A nanobody against a DUF192 domain-containing protein

The starting design was a nanobody that sat across a helix and several loops of its target, a DUF192 domain-containing protein from Pseudomonadota.

Starting nanobody: DVQLVESGGGLVQPGGSLRLSCAASESIFRGSSMAWYRQGPGEQRELVAVITSDGDTGYADSVKGRFTISRDNAKNMVYLLMSNLRPEDTAVYYCNRMMGYPWGQGTQVTVSS

Target: MHFDQINKYQLGFKLTLVTAALGLAACVSNAAGPGQSELATLDVRVGEHHVKAELANTDLSRQIGLMNRKELGKNSGMLFVFNRSETQCMWMKNTLIDLDVAFADPSGRILNIEQMKAGTADIHCSSGNAKLALEMNRNWFSKHGVVAGERLHVPEQAMDTQE

Here is the predicted structure of the unmutated complex.
Amino acid sequence: MHFDQINKYQLGFKLTLVTAALGLAACVSNAAGPGQSELATLDVRVGEHHVKAELANTDLSRQIGLMNRKELGKNSGMLFVFNRSETQCMWMKNTLIDLDVAFADPSGRILNIEQMKAGTADIHCSSGNAKLALEMNRNWFSKHGVVAGERLHVPEQAMDTQE
Amino acid sequence: DVQLVESGGGLVQPGGSLRLSCAASESIFRGSSMAWYRQGPGEQRELVAVITSDGDTGYADSVKGRFTISRDNAKNMVYLLMSNLRPEDTAVYYCNRMMGYPWGQGTQVTVSS
């Protein structure tokens, strides 16, 4: 089936969920609108720290991101997986909370970290060819000593997009 | 397939202006933030401008004050008015929805004396 009319929702979140897997075996509807409900999560290791990241691996989920979220848990975030490794750019229009973003190459090596102010239209881009972006609450990376050159450890199955 | 068609590029002298157009299928365009990107010779593709379905805009620092993005929701069209063009604006220009894939063929802009 194809995606011309309404996105085919499917169980197709193939993921290693730890706790929420049973609670969200329900259908996934098209998340068009002012935001999106929580996506399936995965564990991402950054240095010695673990984060619970919602996985944005479709065109629609990447476009919506964390728009209209009023809060994000201390060690919760969103991992963007892009179709191609290239310069990636983000902005914070319609995003209500301050975020920082780590852009990473296909190996998970962090290229650069950008601070992004809620509600602004400034554009923030990777300094090189990024396959991944991890968004966390403002100052999460600095508070945990995470800098460019460190590695995001993402399960191999999560590295492909679902397009 | 989904179609994105960029047009309006050309050869222009420094300080000149061009207006790019992008025709997008309704499935790409409706409700989406639309954007212009560019890729210069030997460079990575970079985001240039973005416009939400409601008309809010954002620009890369390198083009602020010189480029204007606009959209016509009735025609599924996105435009980029480029003024005061510089040699470093030389690139293939692409439109897409924000973070979208795949890409159209783009339209070449060359700024040269």

With each chain numbered sequentially, rather than by an antibody scheme, CDR3 residues Arg97, Met98, Met99 and Tyr101 met target Asp59, Met90, Phe82 and Arg84, respectively. CDR2 rested on target Trp91 and Lys93, and framework Leu47 on target Cys89 and Ile123. However plausible, all structures and binding effects here were computed, not measured.

1. The first mutant combined Met98Trp and Met99Phe, and was predicted to bind more tightly. Trp98 retained target Met90 and added Trp91 and Gln63, including a backbone hydrogen bond to the latter. Phe99 kept target Arg62 and Phe82, gaining Gln63 and a backbone hydrogen bond to Asn83. The rings probably filled this surface more fully, though neither could be credited alone. This became the running best.

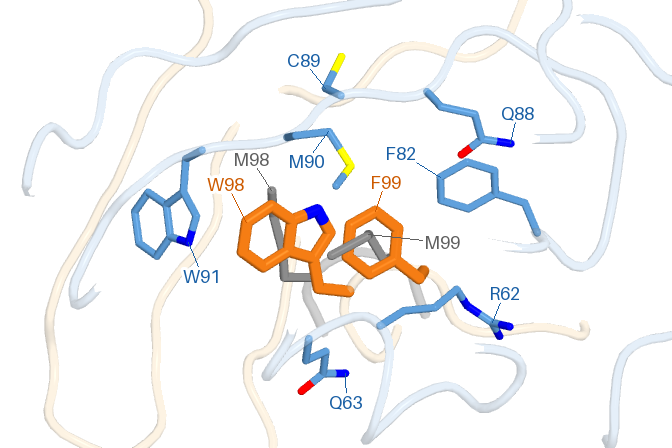
Met98Trp and Met99Phe, with old side chains gray and new ones orange, among target Gln63, Phe82 and Trp91 in blue. Only one of the repeated predictions is pictured each time, with dashes for its possible hydrogen bonds; some don't hold up in repeat predictions, and the text doesn't count them.

2. With Phe99Leu, computed binding went down. Leucine still lay against target Arg62 but lost Gln63, Phe82 and the backbone bond to Asn83, suggesting that a broad aromatic face spanned this patch better than a shorter, branched chain. Phe99 stayed.

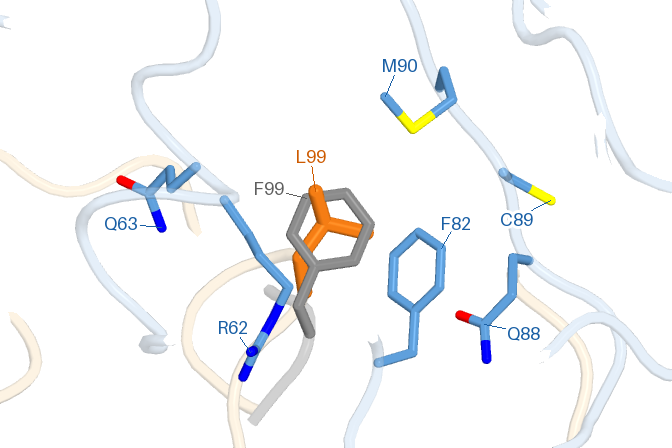
Phe99Leu beside target Arg62, Gln63 and Phe82.

3. Gly100Thr came out behind in the prediction. Glycine had only grazed target Asp59, whereas threonine hydrogen-bonded to it. However, the binder's Trp98 and Phe99 lost their backbone bonds to target Gln63 and Asn83, so the new side chain apparently disturbed its neighbours. It was dropped.

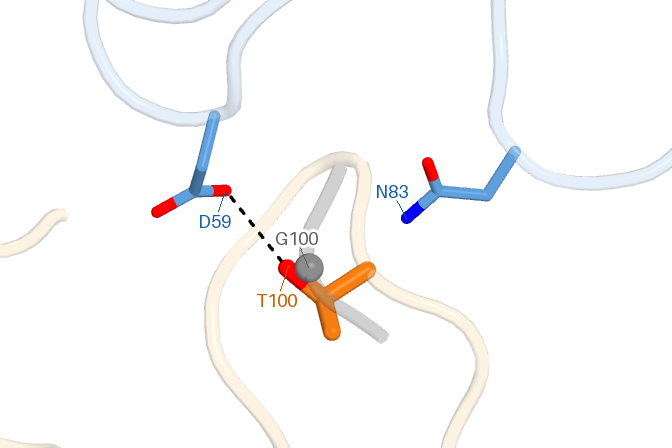
Gly100Thr near target Asp59 and Asn83.

4. Gly100Val was predicted to bind far more weakly than the running best and was discarded. The nanobody could no longer be placed reliably, leaving no contacts to interpret. Valine branches close to the backbone, like threonine, and may have hindered a loop shape that glycine allowed.

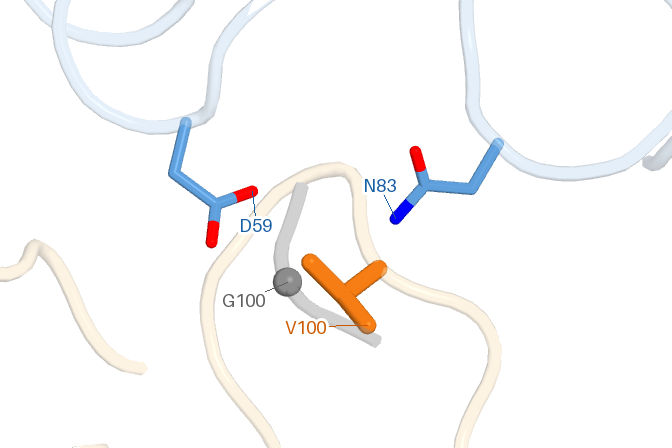
Gly100Val with target Asp59 and Asn83.

5. Arg97Ser sent computed binding sharply down. Arginine had rested against target Asp59, and small, neutral serine presumably lacked the reach and charge to replace it. The mutant's placement was too uncertain to confirm this. Arg97 was retained.

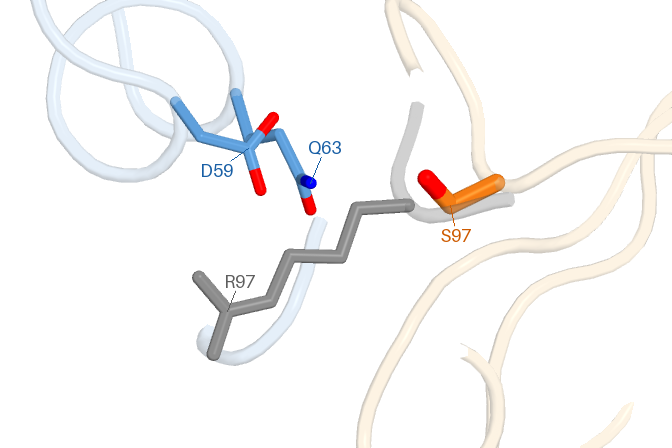
Arg97Ser beside target Asp59 and Gln63.

6. Together, Gly58Val and Arg97Tyr came out far behind in the prediction, and neither was kept. Valine added bulk where CDR2 had skimmed target Trp91, Ala121 and Ile123, while tyrosine removed the positive charge beside target Asp59. Either could have hurt, and no dependable structure emerged to distinguish them.

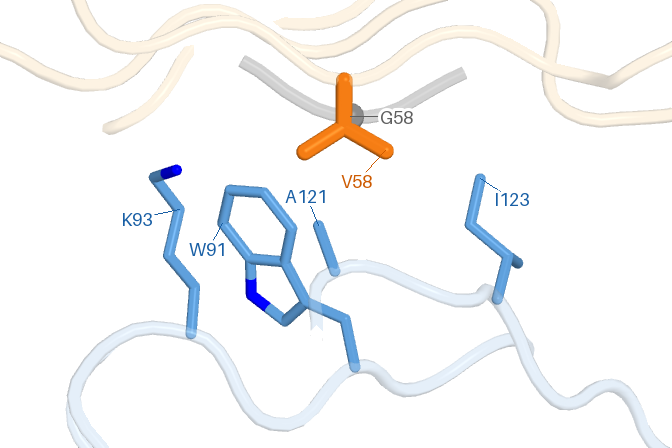
Gly58Val among target Trp91, Ala121 and Ile123.

7. Tyr101Lys was predicted to bind better. Tyrosine had leaned on and hydrogen-bonded to target Arg84; lysine lay against Asn83 instead. Binder Trp103 now met Arg84, and binder Arg97 gained a salt bridge to target Glu163. These indirect gains apparently outweighed Trp98 losing target Met90 and binder Arg45 approaching the like-charged Arg84. The mutant became the running best.

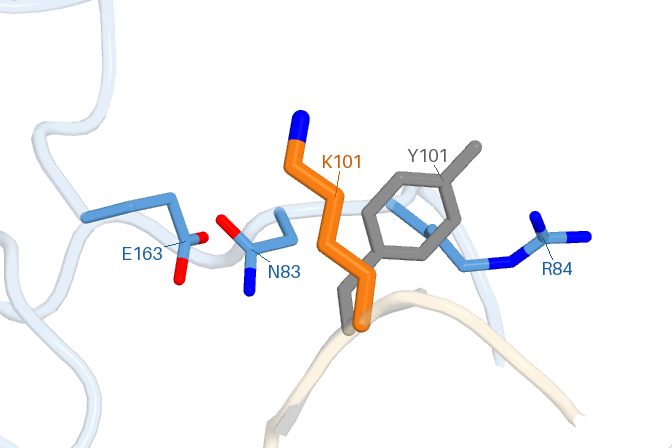
Tyr101Lys with target Asn83, Arg84 and Glu163.

8. Computed binding fell steeply with Gly100Ser. Serine hydrogen-bonded to target Asp59, which glycine had hardly reached, but Arg97 lost its bridge to target Glu163 and Trp103 left target Arg84. Even this small side chain was costly, suggesting that the loop depended on glycine's flexibility or compactness. Glycine stayed.

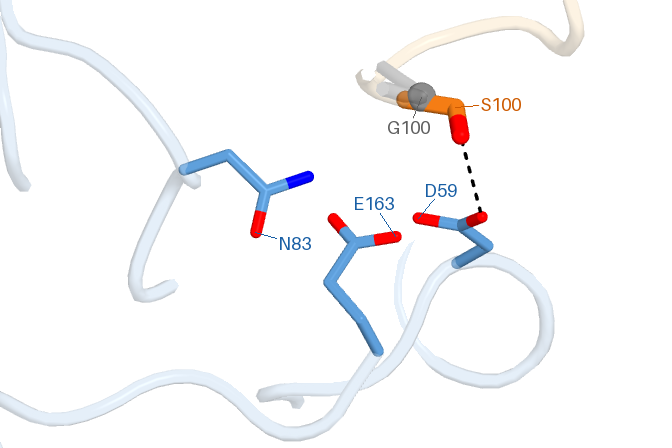
Gly100Ser near target Asp59, Asn83 and Glu163.

9. Ser33Leu, in CDR1, was predicted to bind worse. Leucine preserved serine's packing and backbone bond with target Gln63, so its own contacts did not explain the result. CDR3 gained contacts with target Met90 and Arg84, but Trp98 stopped packing against Gln63 and the bridge to target Glu163 broke, perhaps the greater losses. Ser33 was kept.

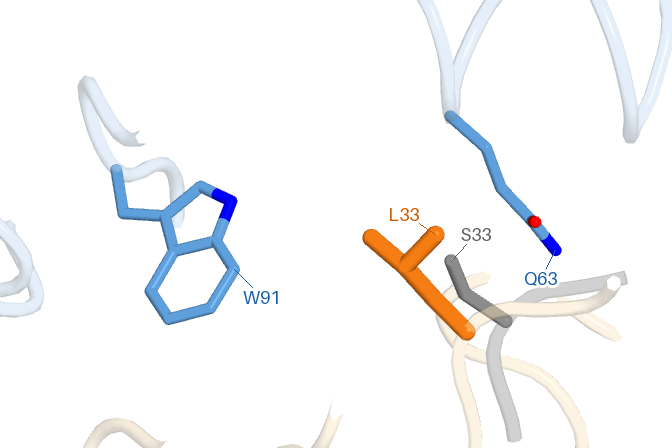
Ser33Leu beside target Gln63 and Trp91.

10. Ser32Tyr came out ahead in the prediction. Serine had merely brushed target Gln63, whereas tyrosine settled against Asp59 and Leu60, plausibly covering helix surface beyond serine's reach. Binder Trp98 also gained a hydrogen bond to the backbone of target Cys89, while framework Gln44 lost one to target Asn129. Tyr32 joined the running best.

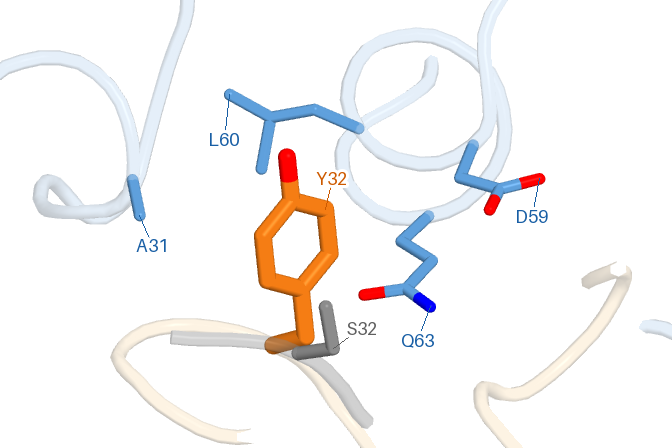
Ser32Tyr with target Asp59, Leu60 and Gln63.

11. The mutant carrying Arg30Trp and Tyr32Trp was predicted to bind much more weakly. Position 30 made no lasting contact before or after. Trp32 kept target Asp59 and Leu60 and added Gln63, but binder Ser33 lost its packing there, and Arg97 lost its packing on Asp59 and its bridge to target Glu163. The larger ring may have crowded them, although Trp30 could also have contributed. Both were dropped.

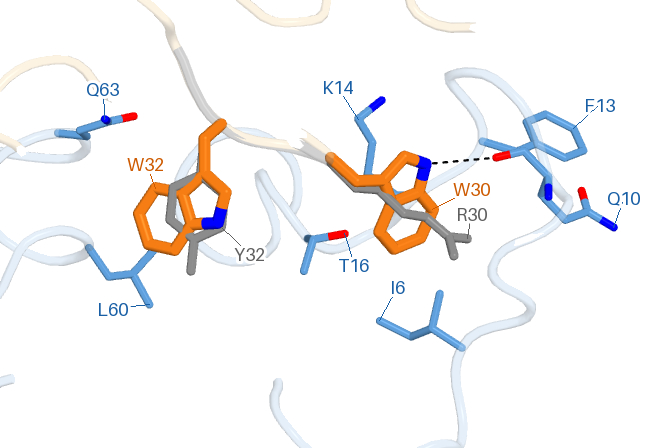
Arg30Trp and Tyr32Trp, with the old binder laid onto the new pose, near target Phe13, Leu60 and Gln63.

12. Tyr32Asp brought computed binding far down. Aspartate gave up the ring's packing and scarcely reached target Leu60 and Gln63, and its charge was probably unwelcome near target Asp59. Arg97 lost its packing on Asp59 and its bridge to target Glu163, and Trp98 its bond to target Cys89. Tyr32 remained.

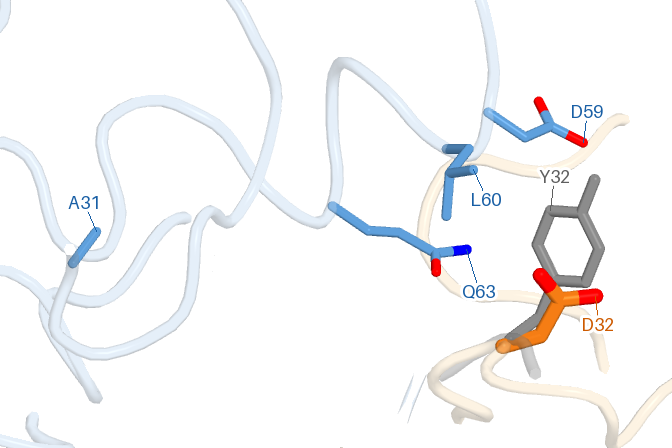
Tyr32Asp beside target Asp59, Leu60 and Gln63.

13. Trp98Phe with Lys101Tyr was predicted to bind far worse. The nanobody shifted, and Phe98 kept only the backbone bond to target Gln63, losing the packing on Gln63 and Trp91. It also lost the bond to target Cys89, as expected of a ring without a hydrogen-bond donor. Tyr101 lay against target Asn83 and Arg84, but reversed an earlier favorable substitution, so both changes may have cost something. Neither was carried forward.

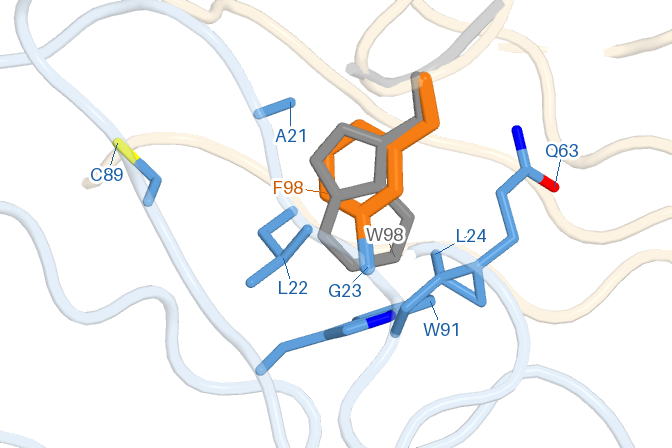
Trp98Phe, with the old binder laid onto the new pose, near target Gln63, Cys89 and Trp91.

14. Gly31Trp finished far behind the running best in the prediction. Glycine had lightly touched target Leu60; tryptophan instead met Phe3 and Gln5 near the target's N-terminus. Binder Ser33 stopped packing against target Gln63, while Gln44 regained target Asn129. These modest exchanges did not clearly explain so large a drop. Gly31 stayed.

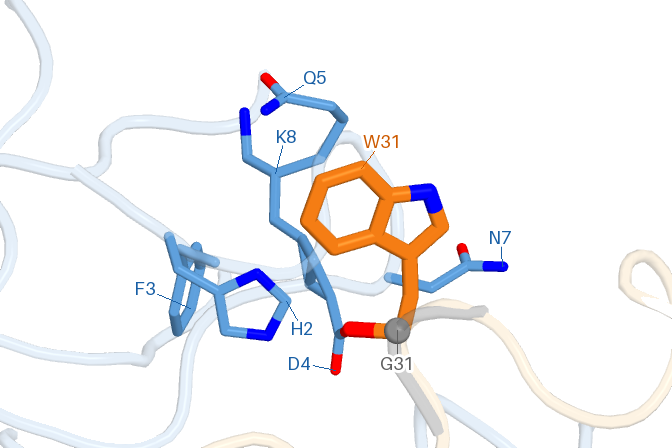
Gly31Trp, with the old binder laid onto the new pose, beside target Phe3 and Gln5.

15. With Trp98Tyr and Phe99Lys, computed binding went down. Tyr98 kept the bonds to target Gln63 and Cys89 and added one to the backbone of Trp91, but no longer packed against Gln63. Lys99 lay along target Arg62, Phe82 and Met90 and hydrogen-bonded to Arg62, losing Gln63 and Asn83. Reduced packing around Gln63 and a broken bridge to target Glu163 may have outweighed the new bonds, though neither substitution was tested alone. The running best stood.

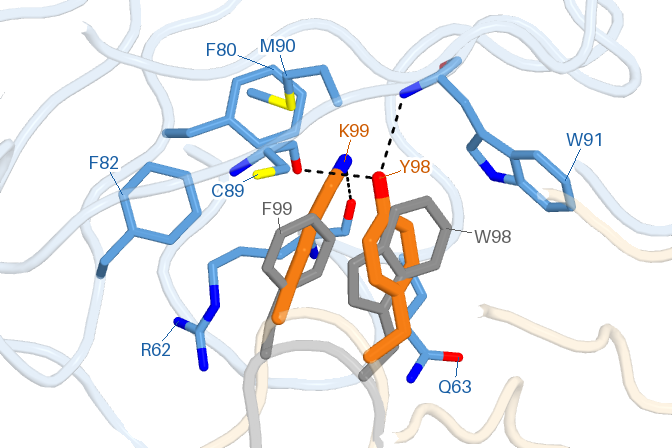
Trp98Tyr and Phe99Lys among target Arg62, Gln63, Phe82 and Trp91.

The best design overall came from mutant 10. It carried Ser32Tyr, Met98Trp, Met99Phe and Tyr101Lys, and was predicted to bind far better than the start, with a confidently modelled interface.

Final nanobody: DVQLVESGGGLVQPGGSLRLSCAASESIFRGYSMAWYRQGPGEQRELVAVITSDGDTGYADSVKGRFTISRDNAKNMVYLLMSNLRPEDTAVYYCNRWFGKPWGQGTQVTVSS

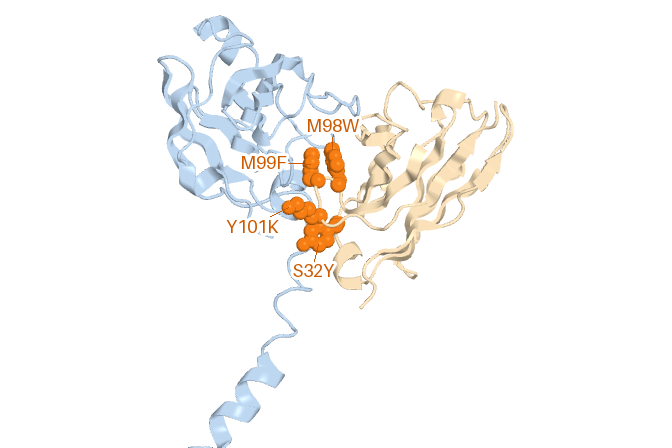
The final complex, with the target pale blue, the binder pale orange and side chains differing from the start as orange spheres.

The predictions favored a binder with three aromatic side chains around the target's helix: Tyr32 on Asp59 and Leu60, Trp98 against Gln63 and Trp91 with a hydrogen bond to Cys89, and Phe99 across Arg62, Gln63 and Phe82. They also favored a long, positive arginine at 97 to pair with target Asp59 and Glu163, and lysine over tyrosine at 101. CDR2 and framework contacts, including Leu47 on target Cys89 and Ile123, completed the interface.

Beside those anchors, the predictions preferred small residues: glycine at 31 and 100, and serine at 33. They disfavored added bulk at those positions, a negative charge at 32, and removal of Arg97 or the ring at 99. An extra hydrogen bond or contact was often a poor trade when neighbouring residues lost theirs.